A binder for UPF0251 protein MmarC7_1642 of Methanococcus maripaludis faced a mixed chemical surface. Aliphatic and aromatic side chains lay beside charged groups and loop backbone, and the problem was to cover the nonpolar parts without stranding polar groups away from water.

The target sequence was MKFRKGRPKIPRLISEEPQFKLFKPAGTPGTELESEVLTFEELESLRLVDYLNQPHEEAADAMGISRRVFWNILKSARKKVADALINGKMIDIGGGYYKIRECNYEDECQRGRNCRYGVSNCLTLKKDSE

The starting design, a helical minibinder of 64 residues, was SAEEELVRAATQAFLAFIEGRSKDEALAILRRELEEAGEVSEEQKERLIRNFEKMVDGAEEESS

Here is the predicted structure of the unmutated complex.
């Protein structure tokens, strides 16, 4: 914990930091490319809604933020990813104000035992998708 | 729409790779999503697949 106890702000909750933080076309120097900076909370919003198909209310709750804030984050994230992938720009993943959600596996786990390393191993999602 | 289908397919493949799937697995996801994208032309599919593969290759080079 890098801050004193009792900190008044609550950072956005994310499942984990990604393995890859720079996403660019091979064979093209980064100095020749435009880039999108995707924050960690923006990535998390995409994962919850666009990858895991969670309703916006559940995703906002999982991130510890209001639905309005969540929608703004998701809208920004979608625009950046779409622009970069379609137009061949870099995606630089980093920054944001966040905290890693503790794995408190109970009946309400949003990311399962293996979500730190990939959504394909999420036991909770397998139950929900049946 | 074709654009919406392209965006969704690309985003799902991107997220799968970021979440730990291999390059081949992420590409398989992309191809599968695009096969179900009835409004997307073959040219659009090939362009997106090519761009995505380059992006994954680049990400792996940078993390080495």

All structures and outcomes came from computation, and none from experiment. Each mutant was made from the best design so far and compared with it. Mutated residues always belong to the binder, and the partners they touched belong to the target.

## Mutant 1: T11H

Thr11, in the binder's first helix, rested against target Asp50. With histidine there, predicted binding strength seemed level with that of the starting design, which was retained. His11 reached Leu46, Arg78 and Val81 and hydrogen-bonded to the Arg78 backbone, but left Asp50, so gains and losses may have cancelled.

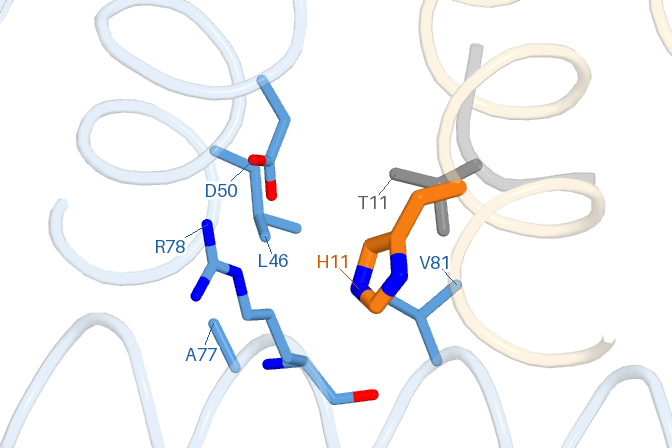
T11H is shown near target Leu46, Asp50, Arg78 and Val81, with the old side chain gray, the new one orange and target residues blue. Dashes in these pictures mark polar contacts in a single prediction; the discussion ignores those that don't recur across predictions.

## Mutant 2: L15F/F17L/N51Y

Leu15 touched target Leu46, Asp50 and Tyr51, Phe17 lay on Phe20 and Phe23, and Asn51 grazed Leu85 and Ile86. The combination could be called neutral for predicted binding and was dropped. The binder shifted, with Phe15 reaching Leu43 and Arg47, and Tyr51 bonding to the Lys89 backbone. Leu17 nearly lost contact, perhaps offsetting these additions.

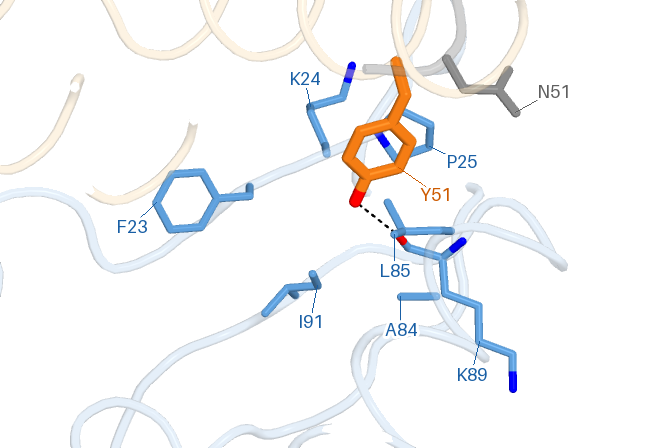
N51Y is shown with target Lys24, Pro25, Leu85 and Lys89.

## Mutant 3: K54M

Lys54, in the third helix, lay against target Pro25 and shared a backbone-to-backbone hydrogen bond with Ala26. Modelled binding was essentially unaffected by methionine, so lysine stayed. Both interactions survived, probably because neither required the charged tip of the side chain.

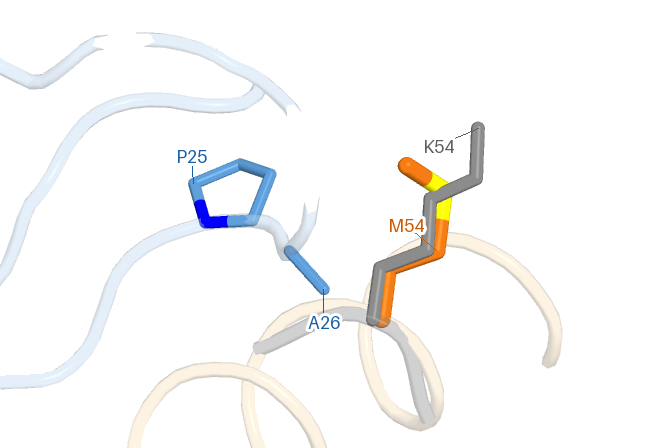
K54M is shown beside target Pro25 and Ala26.

## Mutant 4: G58A/E61D/E62D

Gly58 skimmed target Lys24 and Ala26, Glu61 grazed Ala26, and Glu62 leaned on Leu22 and Lys24. Predicted binding strength seemed lower than for the best design so far, and the mutant was discarded. No reliable bound arrangement emerged, leaving the cause unresolved.

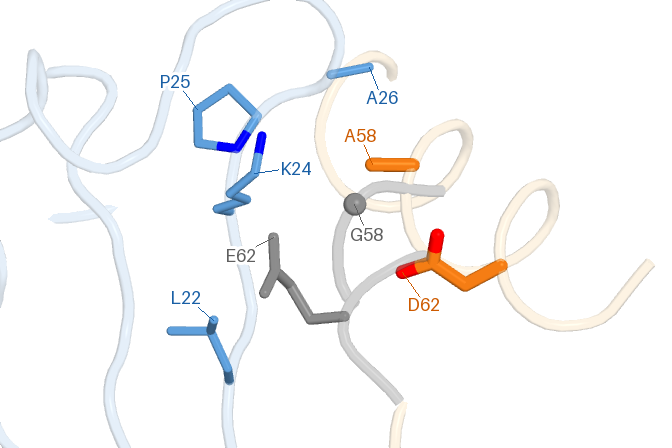
G58A/E62D is shown with target Leu22, Lys24, Pro25 and Ala26.

## Mutant 5: I18L/M55F/A59I

All three original residues touched target Phe23. Ile18 also met Leu43, Met55 met Lys24, Pro25 and Leu85, and Ala59 met Phe20. This mutant was a heavy loser in predicted binding and was rejected. It could not be placed with confidence, so crowding by the larger residues at 55 and 59 remained a conjecture.

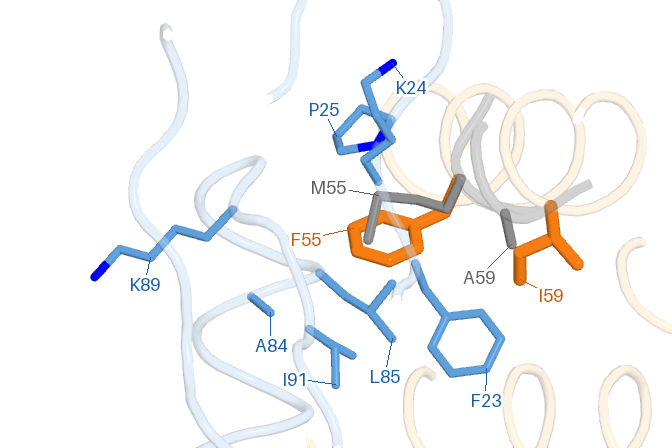
M55F/A59I is shown with target Phe23, Lys24, Pro25 and Leu85.

## Mutant 6: E19N/E60Y

Glu19 lay against target Arg47, while Glu60 only brushed Phe20. The pair left computed binding about unchanged and was not kept. Asn19 moved to Tyr51, and Tyr60 still hardly reached Phe20, suggesting that the added ring buried little surface.

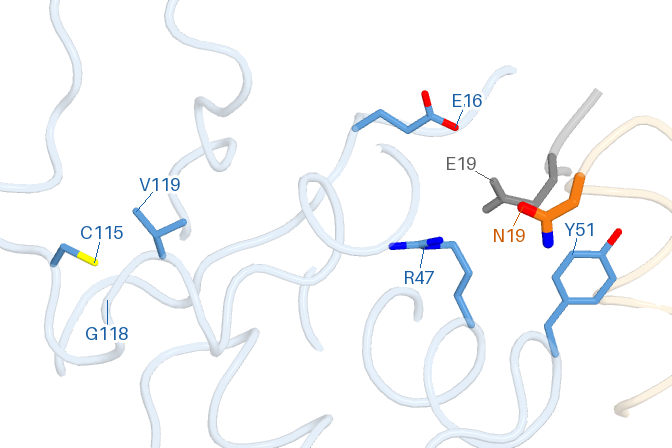
E19N is shown near target Glu16, Arg47 and Tyr51.

## Mutant 7: V7T/I18Q

Val7 sat on target Ala82, and Ile18 on Phe23 and Leu43. Predicted binding strength was far higher than for the best design so far, and both mutations were carried forward. Thr7 kept Ala82 and added Arg78. Gln18 lay against Phe20 and Phe23 and hydrogen-bonded to the Phe20 backbone. Glutamine plausibly suited this loop because its methylene groups could cover rings while its amide satisfied the main chain, although neither mutation was tested alone.

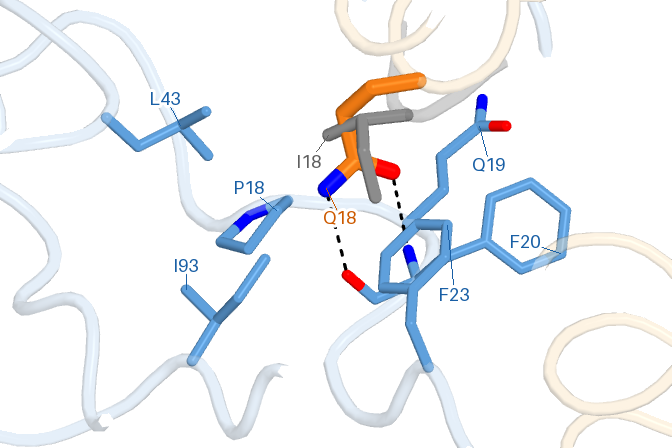
I18Q is shown with target Pro18, Gln19, Phe20, Phe23 and Leu43.

## Mutant 8: M55N

Met55 now spanned target Phe23, Pro25, Leu85, Lys89, Met90 and Ile91. Asparagine proved a loser for modelled binding, and methionine stayed. Asn55 hydrogen-bonded to the Lys89 backbone but no longer reached Met90 or Ile91. The bond apparently could not repay the loss of a long, flexible side chain in largely nonpolar surroundings.

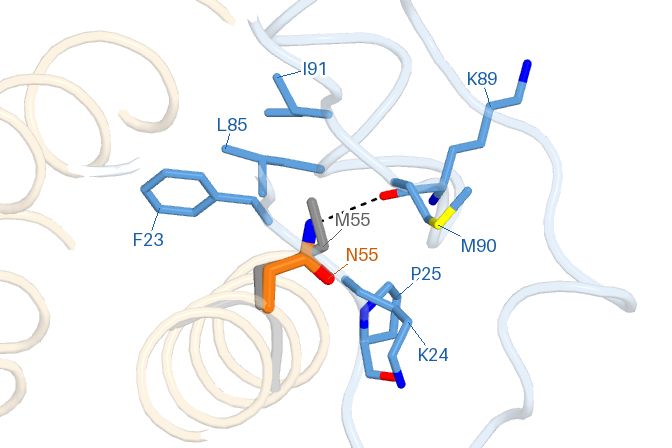
M55N is shown among target Phe23, Leu85, Lys89, Met90 and Ile91.

## Mutant 9: F17L

Phe17, which lay on target Phe20 and Phe23, was here changed alone. Predicted binding was little affected, and the mutation was not adopted. Leu17 held only Phe23, suggesting that an aromatic ring was dispensable at this position.

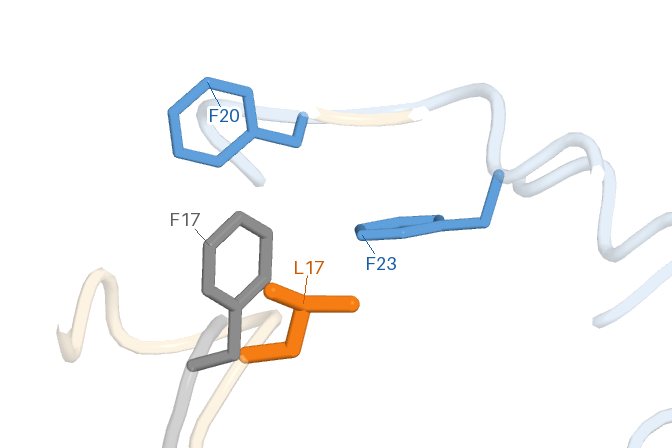
F17L is shown beside target Phe20 and Phe23.

## Mutant 10: Q18H/F52M

Gln18 touched target Phe20 and Phe23 and bonded to the Phe20 backbone, while Phe52 rested on Leu85. Computed binding strength fell below that of the best design so far, and the pair was rejected. His18 preserved the hydrogen bond but leaned on Pro18, Phe23 and Leu43, and Met52 still met Leu85. Either could have fitted less well; the contacts did not reveal which.

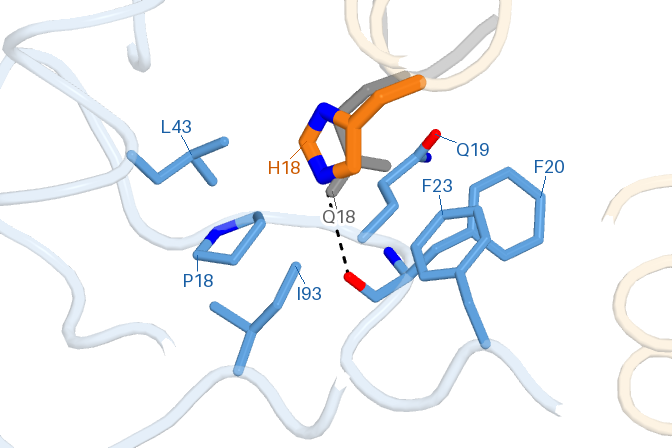
Q18H is shown with target Pro18, Phe20, Phe23 and Leu43.

## Mutant 11: L15W/N51L/G58D

Leu15 touched target Leu46, Asp50 and Tyr51, Asn51 now hydrogen-bonded to the backbone of Leu85 and Ile86, and Gly58 skimmed Lys24 and Ala26. The mutant lost by a wide margin in predicted binding and was discarded. Its placement was uncertain. Leucine could not have made asparagine's side-chain bonds, but bulk at 15 or 58 might equally have been responsible.

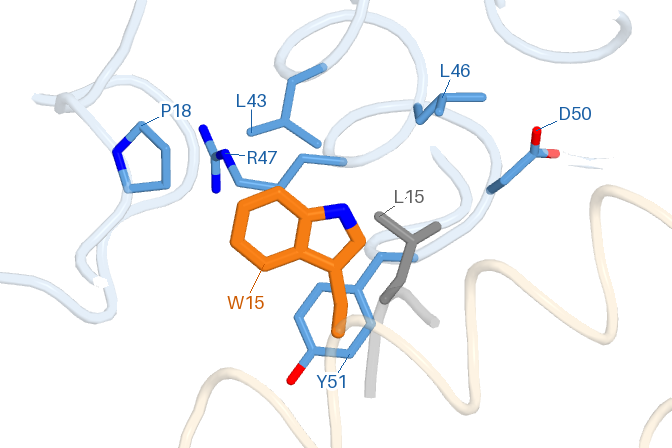
L15W is shown with target Leu43, Leu46, Arg47, Asp50 and Tyr51.

## Mutant 12: L15I

Leu15, on target Leu46, Asp50 and Tyr51, was exchanged for its isomer. Predicted binding was enhanced, and the mutation was carried forward. Ile15 kept those partners and added Arg47, while binder Phe14 gained Leu46. Moving the branch nearer the backbone probably improved the fit against the target helix without adding volume.

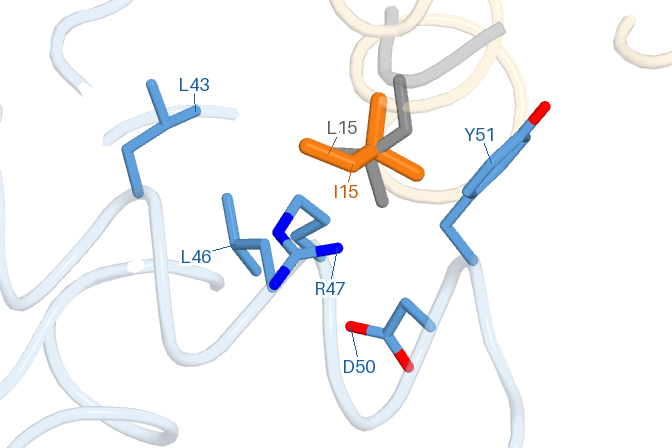
L15I is shown against target Leu46, Arg47, Asp50 and Tyr51.

## Mutant 13: T11V/Q12R/E19A

Thr11 touched target Asp50, Gln12 hydrogen-bonded to the Asp50 backbone, and Glu19 lay on Arg47 and Tyr51. Modelled binding strength seemed slightly higher than for the best design so far, and all three mutations were kept. Val11 added Arg78 and Val81, Arg12 only grazed Asp50 and Asn53, and Ala19 retained Tyr51. Exchanging a hydroxyl for a methyl at 11 may have improved packing, but its contribution was not isolated.

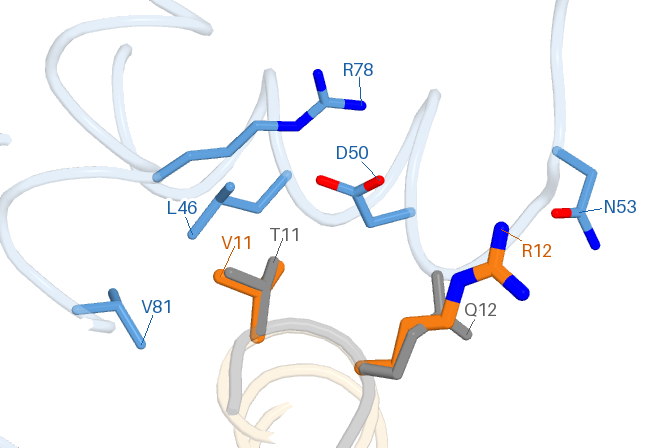
T11V/Q12R is shown with target Asp50, Asn53, Arg78 and Val81.

## Mutant 14: T7Y/N51Q

Thr7 sat on target Ala82, and Asn51 bonded to the backbone of Leu85 and Ile86. The pair counted as a loser for predicted binding and was dropped. Tyr7 added Ile86, but Gln51 lost the hydrogen bonds and merely brushed Leu85 and Gly88. An extra methylene may have carried the amide past its partners, though the bulky tyrosine could also have contributed.

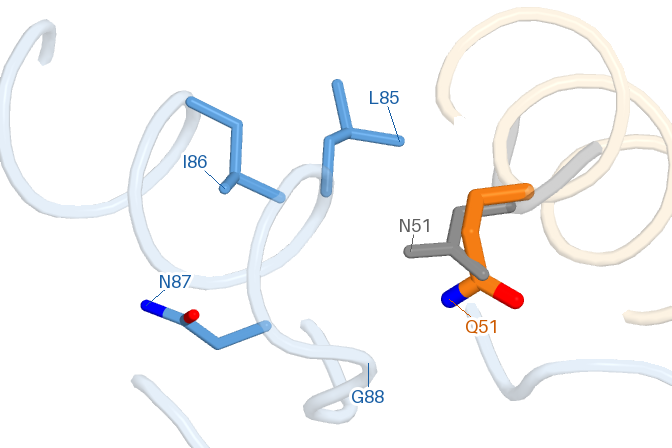
N51Q is shown near target Leu85, Ile86, Asn87 and Gly88.

## Mutant 15: R8W/F14W/K54E

Arg8 had no lasting partner, and Lys54 met target Pro25 and Ala26. Phe14 nestled among Phe23, Leu38, Leu43, Leu46, Val81 and Ile91. Computed binding was slightly diminished by these mutations, and none was kept. Trp8 scarcely reached Asp50, Glu54 preserved the old contacts, and Trp14 added Leu85 and Ile93. Binder residues 15, 18 and 55 each lost some packing, perhaps displaced by the larger ring.

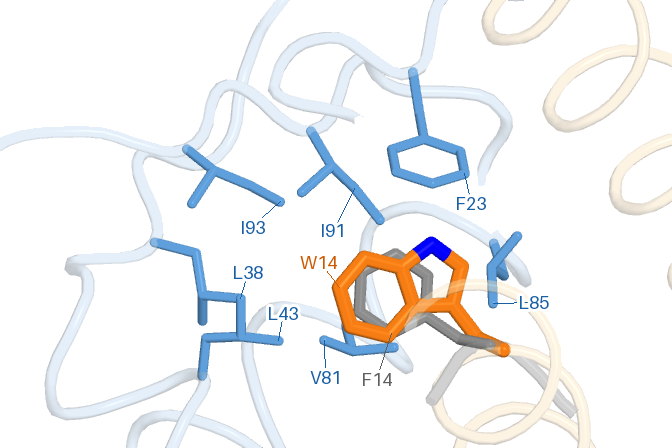
F14W is shown among target Phe23, Leu38, Val81, Leu85, Ile91 and Ile93.

## Mutant 16: A10K/F14I

Ala10 lay against target Leu85, next to the nonpolar pocket holding binder Phe14. Predicted binding strength was far lower than for the best design so far, and the mutant was rejected. No dependable complex was obtained. A charge beside Leu85, an underfilled pocket, or both could have accounted for the drop.

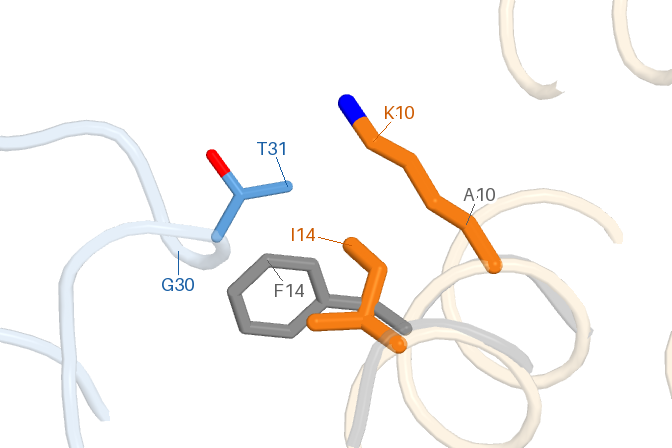
A10K/F14I is shown near target Gly30 and Thr31, with the old binder superimposed on the new placement.

## Mutant 17: S63A

Ser63, near the binder's C terminus, touched target Phe20. Alanine was neutral for expected binding, so serine remained. Ala63 made the same contact, implying that the hydroxyl contributed little.

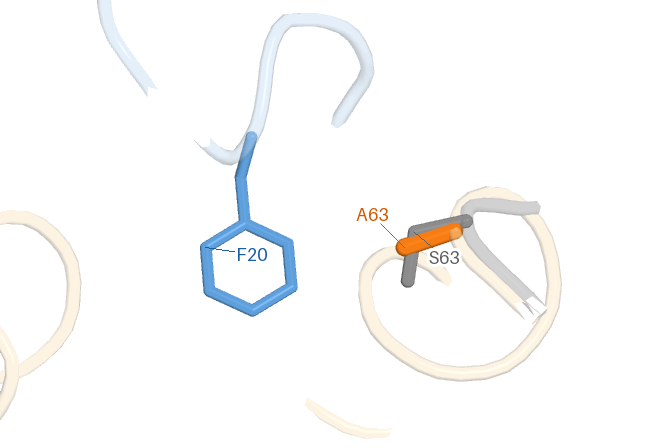
S63A is shown beside target Phe20.

## Mutant 18: R12Q/Q18I/A19E

These mutations restored three starting residues. Arg12 had grazed target Asp50 and Asn53, Ala19 had touched Tyr51, and Gln18 had bonded to the Phe20 backbone while covering Phe20, Phe23 and Leu43. Predicted binding was diminished, and the reversions were discarded. Gln12 regained its bond to Asp50, and Glu19 formed a salt bridge with Arg116. Ile18 kept glutamine's neighbors but lacked its hydrogen bond, a plausible though unisolated cause of the loss.

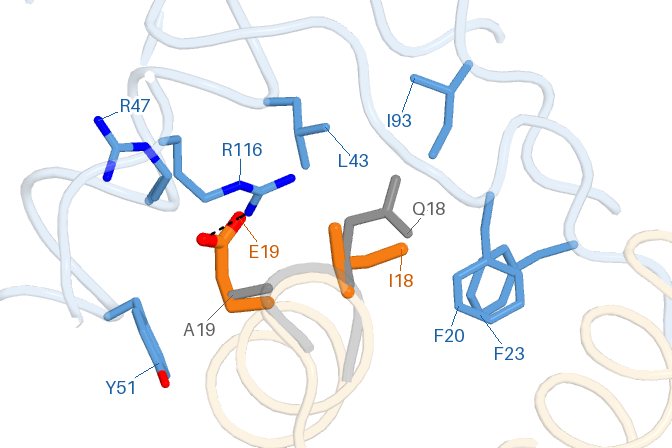
Q18I/A19E is shown with target Phe20, Phe23, Arg47, Tyr51 and Arg116.

## Mutant 19: G58V

Gly58 made only glancing contact with target Lys24 and Ala26. With valine, modelled binding strength seemed lower than for the best design so far, and glycine stayed. Val58 pressed on both residues, while binder Met55 exchanged Lys89 and Met90 for Lys24 and Gly88. Both earlier mutants with a side chain at 58 had also lost, consistent with limited room beside this loop.

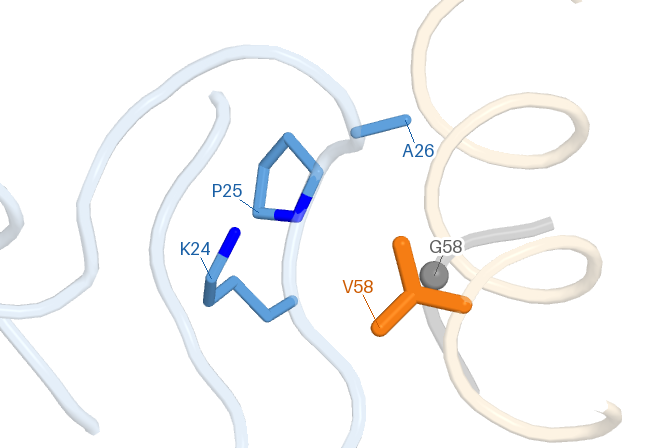
G58V is shown against target Lys24, Pro25 and Ala26.

## The final design and the target's preferences

The best design overall was mutant 13, which carried V7T/T11V/Q12R/L15I/I18Q/E19A. Its interface was modelled with confidence, and it was predicted to bind far better than the starting design.

Its sequence was SAEEELTRAAVRAFIAFQAGRSKDEALAILRRELEEAGEVSEEQKERLIRNFEKMVDGAEEESS

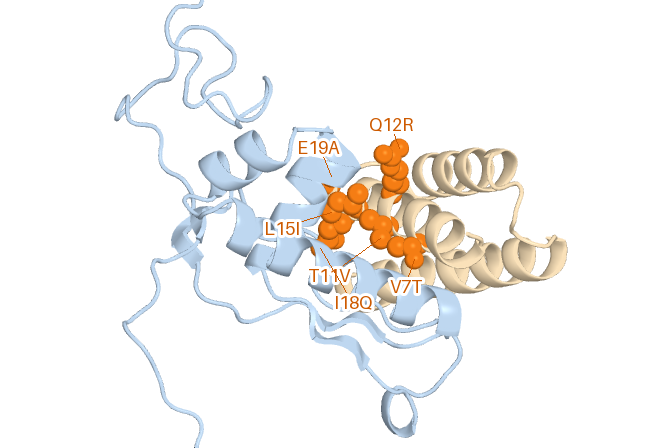
The whole final complex is shown with the target pale blue, the binder pale orange and side chains that differ from the start as orange spheres.

The predictions favored a closely fitted nonpolar center bordered by hydrogen bonds to the target's backbone. On the binder's first helix, this meant phenylalanine at 14 in the pocket around target Phe23, Leu38 and Val81, and isoleucine at 15 against target Leu46, Arg47 and Tyr51, with compact residues at 7, 10 and 11. On the third helix, it meant a long, flexible methionine at 55 and glycine at 58. The preferred polar partners were binder Gln18 for the backbone of target Phe20 and binder Asn51 for that of target Leu85 and Ile86. Of these choices, only those at 15, 55 and 58 were shown to matter by single mutations. Binder positions 17, 54 and 63 tolerated the single replacements tried.

The predictions argued against a short polar residue at 55 or a side chain at 58 and, less certainly, against a charge at 10, a smaller residue at 14, or added bulk at 55 and 59. They favored side chains sized to the available space, with polar groups placed where they could reach the target's backbone without sacrificing the surrounding packing.